# Substitutions in a minibinder against a ketosteroid isomerase-like protein

The target was a ketosteroid isomerase-like protein from Alphaproteobacteria: MESAEKIARDYLAAVEARDLPRAKAFLAEDMVMLFPGGKRPPSLEQLVTNSKGRYQRIGKTIEGVDLCPAGDATIAYCYGTLHGVWPDGEAFDGIRFIDRFEIRDGKIQSQWVWNDSGEHRLARGGRN

The starting design was a 63-residue minibinder: MSEFEEFFEYYYQMLEIVKREFKRSGGHDRQMIRRIFMIFRMNKWELYAIKNGKDIDDFIYII

Backbone model:
């Protein structure tokens, strides 16, 4: 059984690569994703579909992972910054993110997502 | 309860869970405290968007 840190990092890498079969292998069957505004995308496929047109490219620079025990689960907090290219071709970096993963029996049971992309969009005059 | 009050309660409960998890891990590290503060600030931004009727879907799909 892989460590919670490795599971979280490998899942995020698979999603970034859009390797959805590999990413889905880390997910529990009934896992829940919670995104900003209380949004709950029903699947990775829908999450990727809904992201189209929001940026040309995106990547994560993971600065670290904090592990917190929670009974028979381990909570992994991945944090760092986002970088990429907006739809108009402008490069960006330094958008902060935090992903919280609840991991039990080698599978991700839930993910909570935070980022400050809204703050960065207002600094650009609300474009994109 | 208004939509804003429902989201305020949602984010409050979420942050309380985060605080407890870091506390159980021995959360005396200044960096862990900074992460809690970062989450608090990100939640405030989302609440601001909700209060002002802004479309936050543009933030959802940064993955």

The binder's two helices lay across a target sheet, where Y77, I98, W112 and W114 offered a largely nonpolar surface alongside charged D66, R96 and R100. They also met the target loop around G37, while the binder's C-terminal tail reached target F35, L47 and R121.

All structures and changes in binding described here were computed from modelled interfaces, and none was measured. Each trial modified the best design so far, called the parent sequence.

## Trial 1: R35K/I63F

The binder was modified through R35K/I63F, and its predicted affinity held about steady. K35 preserved the arginine's salt bridge to target D66 but lost its hydrogen bond to Y79. F63 kept the isoleucine's packing around target F35 and L47, adding contact with S51 and a backbone hydrogen bond to Y55. Gains and losses may have cancelled, and the parent sequence was retained.

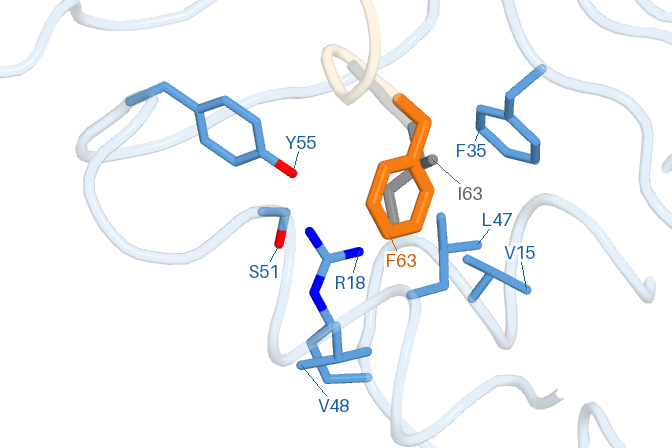
I63F, with the old side chain in gray, the new in orange, and target residues including F35, L47, S51 and Y55 in blue. Only one of the repeated predictions is pictured each time, with dashes for its possible hydrogen bonds; the text follows the consensus of the predictions, so the two can differ.

## Trial 2: E21R/I63M

E21R/I63M within the binding region strongly disfavored predicted binding. In the first helix, E21 had formed a salt bridge with target R100 and a hydrogen bond with Y77, while I63 had packed around target F35. The variant could not be placed reliably and was discarded. Repulsion between the new arginine and target R100 was a plausible cause, although the methionine's effect was not isolated.

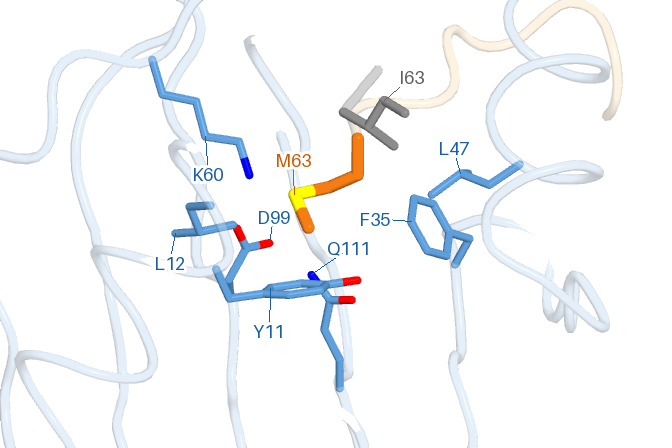
I63M, shown with target residues including L12, F35, L47 and K60.

## Trial 3: E21Q/F59L

Computed against the parent sequence, E21Q/F59L was strongly negative for binding. No dependable binding geometry emerged, and the pair was dropped. Glutamine resembles glutamate in shape but lacks the charge that complemented target R100. Leucine offers less surface than the F59 ring, which had rested against target S117, G118 and R121. Either loss could have mattered.

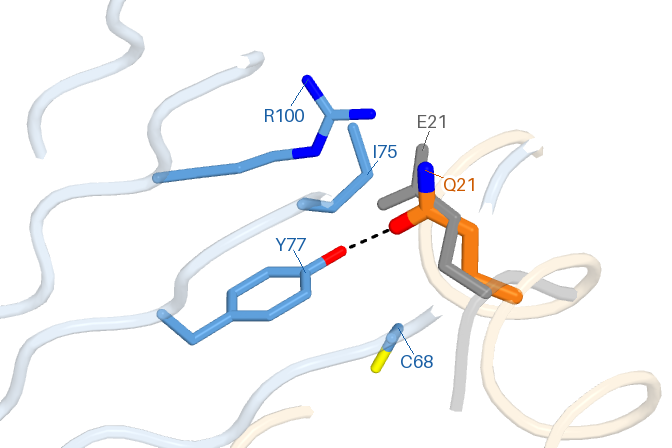
E21Q beside target C68, I75, Y77 and R100.

## Trial 4: F22E/D57N

When edited by F22E/D57N, the binder was predicted to bind far less strongly. F22 had covered target D66, C68 and Y77, whereas D57 had only grazed target K39 and R54. The rejected variant's placement was uncertain, but exchanging an aromatic ring for a carboxylate beside the acidic D66 seemed the likelier problem.

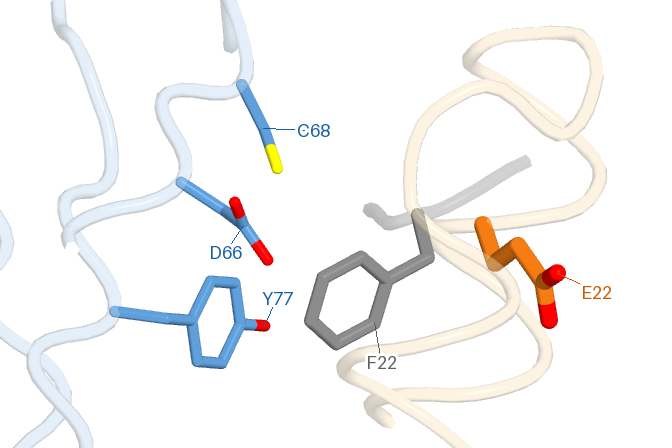
F22E with target D66, C68 and Y77.

## Trial 5: M14Y/E46L

Predicted affinity following M14Y/E46L turned out much lower. M14 had lain against target W112 and W114, and E46 had contacted target P36 and hydrogen-bonded to the G37 backbone. Tyrosine may have fitted the tryptophans less well than flexible methionine, and a leucine side chain cannot form that hydrogen bond. No reliable complex was available to distinguish these explanations, and neither substitution was kept.

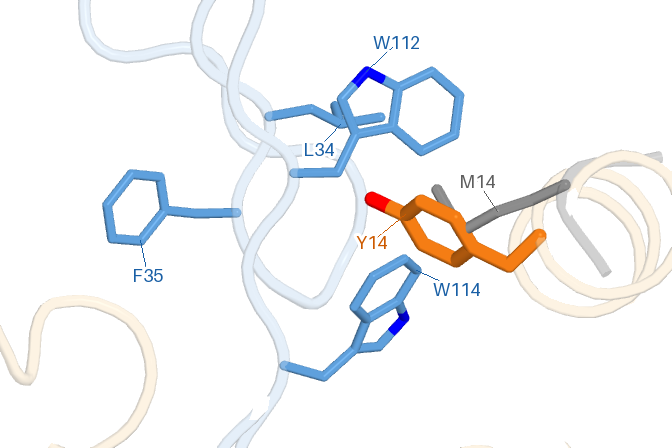
M14Y among target L34, F35, W112 and W114.

## Trial 6: F22K/S25R

Given F22K/S25R, the model expected greatly diminished binding. Both original residues had packed against target C68, with F22 also covering Y77 and D66. Although lysine might have paired with that aspartate, the variant found no convincing orientation and was set aside. Long, charged side chains may have been poor replacements for the packing on this patch.

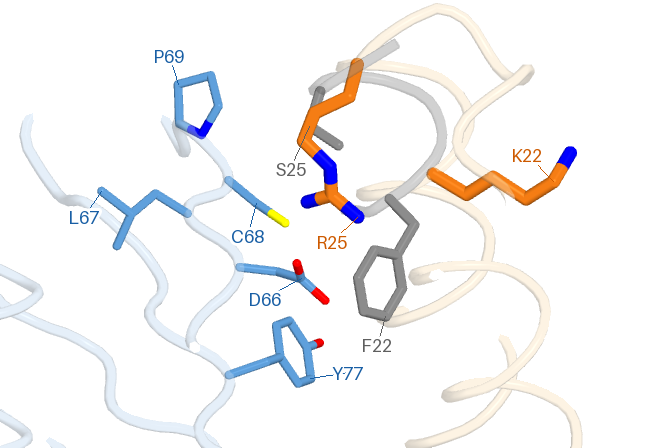
S25R and F22K, with the variant laid onto the earlier design's pose, near target D66, C68, P69 and Y77.

## Trial 7: E21D/Q31N

The binder was modified through E21D/Q31N, and its predicted affinity rose. Like the glutamate, D21 formed a salt bridge with target R100, hydrogen-bonded to Y77 and touched C68 and I75, but it also packed against Y77. Position 31 made no persistent target contact before or after, and binder F7 lost its packing against target G37. The shorter acid may have fitted more snugly, although an indirect effect of N31 remained possible. Both substitutions entered the parent sequence.

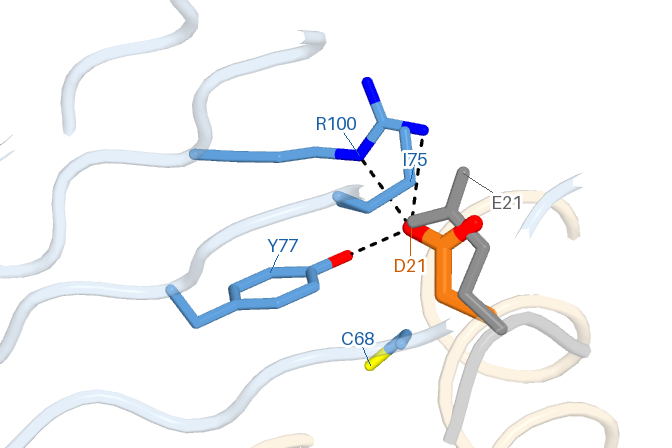
E21D beside target C68, I75, Y77 and R100.

## Trial 8: S25N/I63A

S25N/I63A within the binding region had a roughly neutral influence on predicted binding. N25 touched target C68 as serine had. A63 retained target F35 and L47 but gave up V15, R18 and V48, suggesting that a large terminal side chain was dispensable. The parent sequence stayed unchanged.

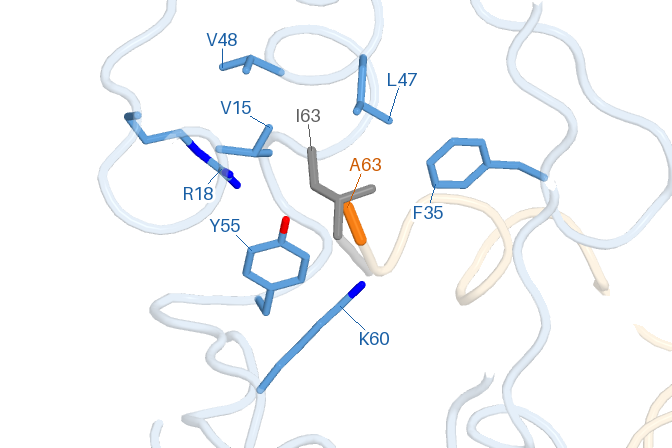
I63A with target residues including V15, R18, F35, L47 and V48.

## Trial 9: M42E/I60A

Compared with the parent sequence, M42E/I60A was computed to be strongly negative for binding. In the second helix, M42 had nestled among target R96, W114, N115 and D116, whereas E42 only brushed R96 and E119. A60 lost the isoleucine's hold on target P36 and K39. The binder shifted, bringing its M32 onto the sheet while its Y10, Y11 and M14 lost contacts. The cost of burying a charge at position 42 may have contributed, and the pair was rejected.

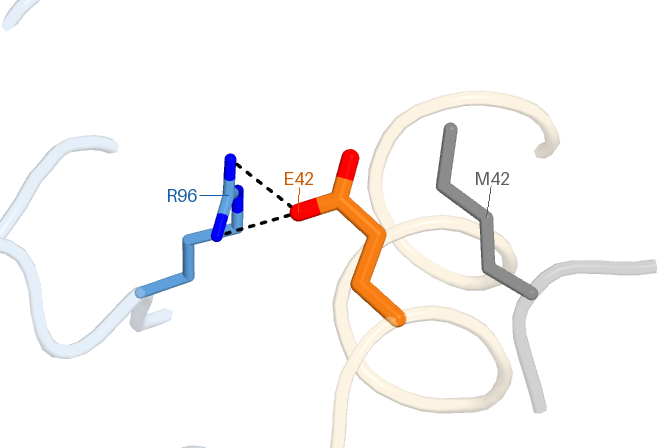
M42E near target R96, with the old binder laid onto the new pose.

## Trial 10: F7M/D21R

Once edited by F7M/D21R, the binder was expected to bind much more weakly. F7 had only skimmed target G37, whereas D21 had engaged target Y77 and R100. The variant had no trustworthy placement and was not kept. As in trial 2, an arginine facing target R100 suggested charge repulsion.

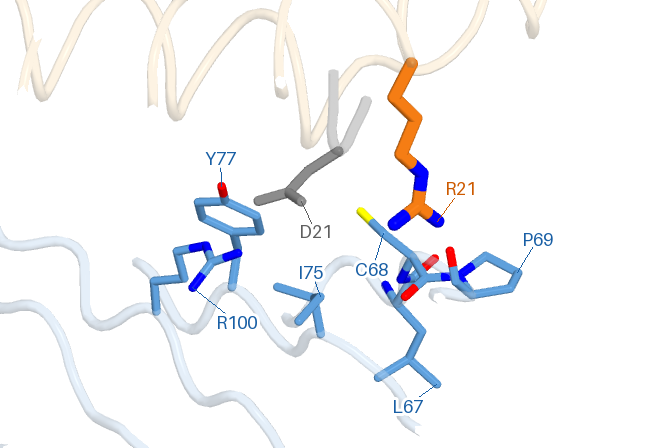
D21R, with the variant laid onto the earlier design's pose, near target C68, I75, Y77 and R100.

## Trial 11: G27M/Y61F

Predicted affinity after G27M/Y61F proved higher. In the loop between the binder's helices, M27 reached target D66, where glycine had made no lasting contact. In the tail, F61 kept the tyrosine's contacts with target L47, N50 and S51 and exchanged R54 for P41. Binder M42 also gained packing against target I98. Added loop surface or a less polar ring beside proline and leucine could have explained the gain. Both substitutions were carried into the parent sequence.

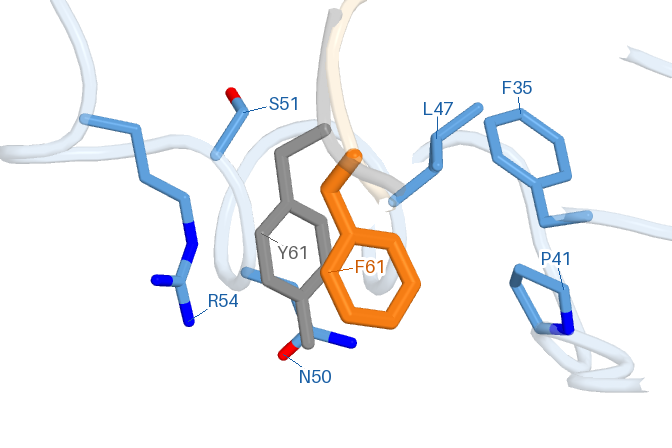
Y61F among target residues including P41, L47, N50, S51 and R54.

## Trial 12: Y10W/D21T

Given Y10W/D21T, the model anticipated sharply diminished binding. Y10 had rested on target L34 and G38, where tryptophan may have been too bulky, and threonine removed the charge that had paired D21 with target R100. The new contacts could not be established with confidence, and the variant was discarded.

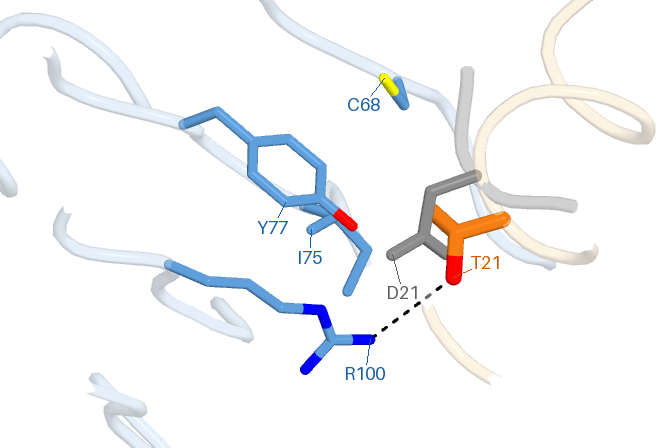
D21T beside target C68, I75, Y77 and R100.

## Trial 13: F22L/I56S

Modification through F22L/I56S left predicted affinity about level. L22 kept the phenylalanine's contact with target Y77 but not those with D66 and C68. Position 56 remained peripheral, grazing target K39 instead of P36 and G37. Set against the charged replacements in trials 4 and 6, this suggested that nonpolar packing on Y77 sufficed at position 22. The parent sequence was retained.

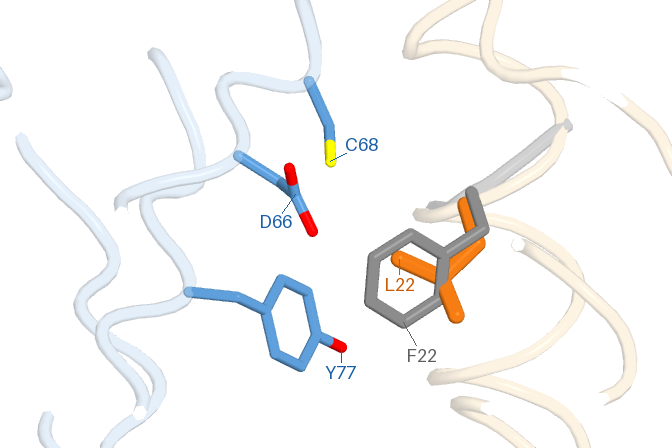
F22L with target D66, C68 and Y77.

## Trial 14: Y10Q/I60F

Y10Q/I60F at the interface disfavored predicted binding. Q10 scarcely reached target L34 and G38, which the tyrosine ring had covered, and F60 kept target P36 but lost the isoleucine's contact with K39. New packing by binder F7, M14 and M42 apparently did not compensate for the looser hold on this target loop, and the pair was dropped.

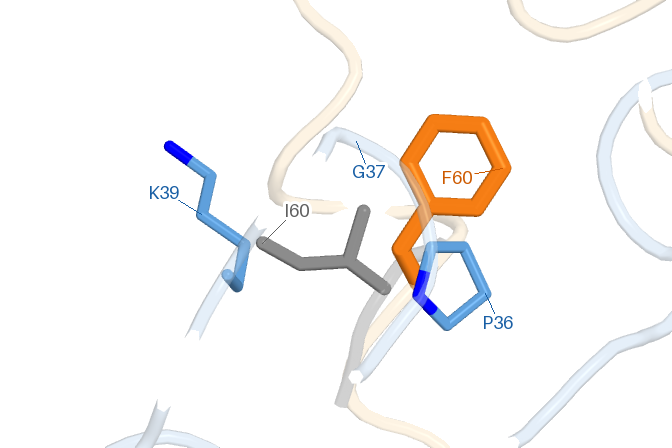
I60F beside target P36, G37 and K39.

## Trial 15: Y10E/D58K

Against the parent sequence, the computed outcome of Y10E/D58K was negative for binding. E10 traded packing on target L34 and G38 for a salt bridge with R40. K58 lost the aspartate's salt bridge to target R54 and made a backbone hydrogen bond with R121, while binder F61 lost contact with target L47 and N50. Reduced packing and a positive charge near arginines may have outweighed the new bonds. Neither substitution was kept.

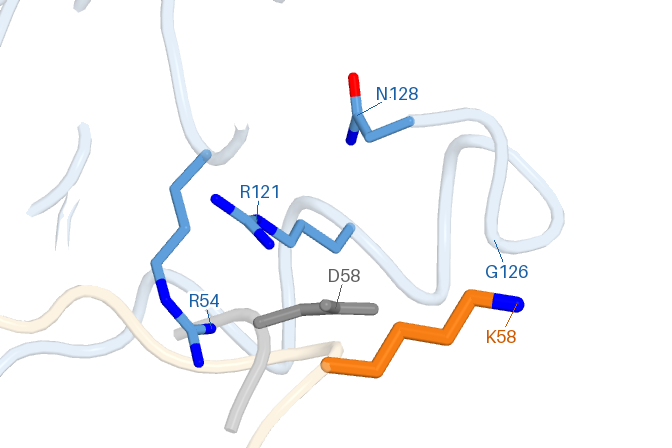
D58K with target R54, R121, G126 and N128.

## Trial 16: Y11F/F59M

With Y11F/F59M, the binder was predicted to bind far less tightly. Lacking the tyrosine hydroxyl, F11 lost the hydrogen bond to the target G37 backbone and made no stable contact. M59 retained target G118 but not the ring's contacts with S117 and R121. The hydrogen bond from binder N43 to target W114 also disappeared. Both substitutions were conservative, yet each removed a specific interaction, and the variant was rejected.

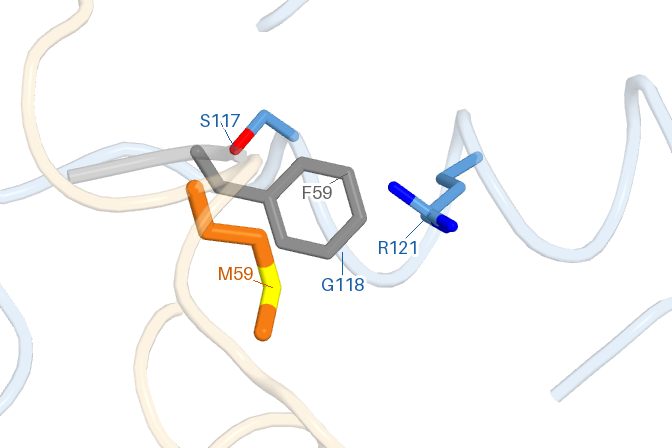
F59M beside target S117, G118 and R121.

## Trial 17: E46M/I62K

Modelled affinity following E46M/I62K came out much lower. M46 still touched target P36 but lost the glutamate's hydrogen bond to G37. I62 had packed against target I58 and L82, whereas K62 only brushed F35, N50 and Y55, perhaps because its charge did not suit the nonpolar site. Binder Y11, R41 and N43 also lost their polar links to target G37, E119 and W114, respectively. The parent sequence was retained.

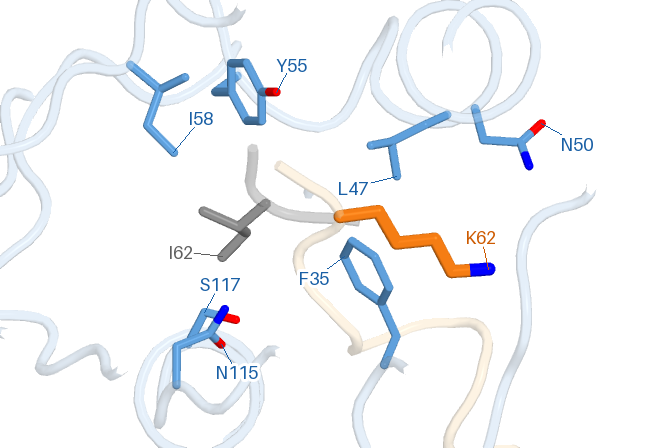
I62K with target residues including F35, N50, Y55 and I58.

## The final design and what the target favored

The best design carried E21D/G27M/Q31N/Y61F and was predicted to bind far better than the starting design, with a confidently modelled interface.

Its sequence was: MSEFEEFFEYYYQMLEIVKRDFKRSGMHDRNMIRRIFMIFRMNKWELYAIKNGKDIDDFIFII

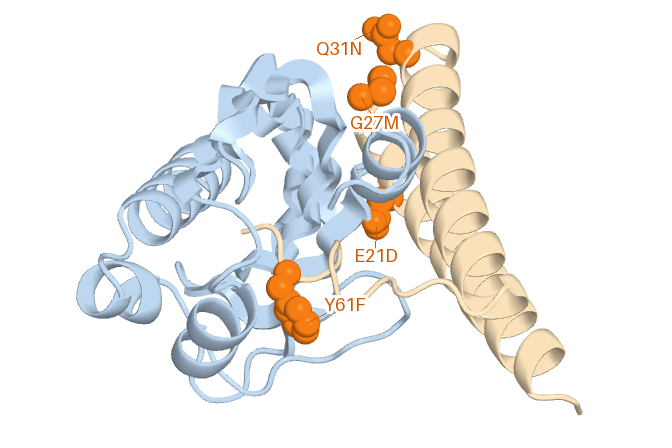
The final complex, with the target in pale blue, the binder in pale orange and the side chains that differ from the start as orange spheres.

Because substitutions came in pairs, preferences at single positions remained inferences. The most consistent was for an acid at binder position 21, facing target R100 and Y77. Aspartate appeared in the best design, whereas every variant with arginine, glutamine or threonine there fared far worse. Across the target sheet, the predictions favored nonpolar binder side chains: methionine at 14 and 42 against W114, and phenylalanine or leucine at 22 against Y77.

Around target G37, they favored binder Y11 and E46 as backbone hydrogen-bond partners, with Y10 and I60 packing alongside. Elsewhere in the tail, they favored an acid at 58 opposite target R54, phenylalanine at 59 and isoleucine at 62. Phenylalanine at 61 was favored together with methionine at 27. Binder positions 35, 56 and 63 tolerated some change, as did 25 with asparagine.

The predictions argued against removing the negative charge at binder position 21, placing charges at the packing positions 22, 42 and 62, giving up the ring at 10 or 59, and losing the hydrogen bonds to target G37.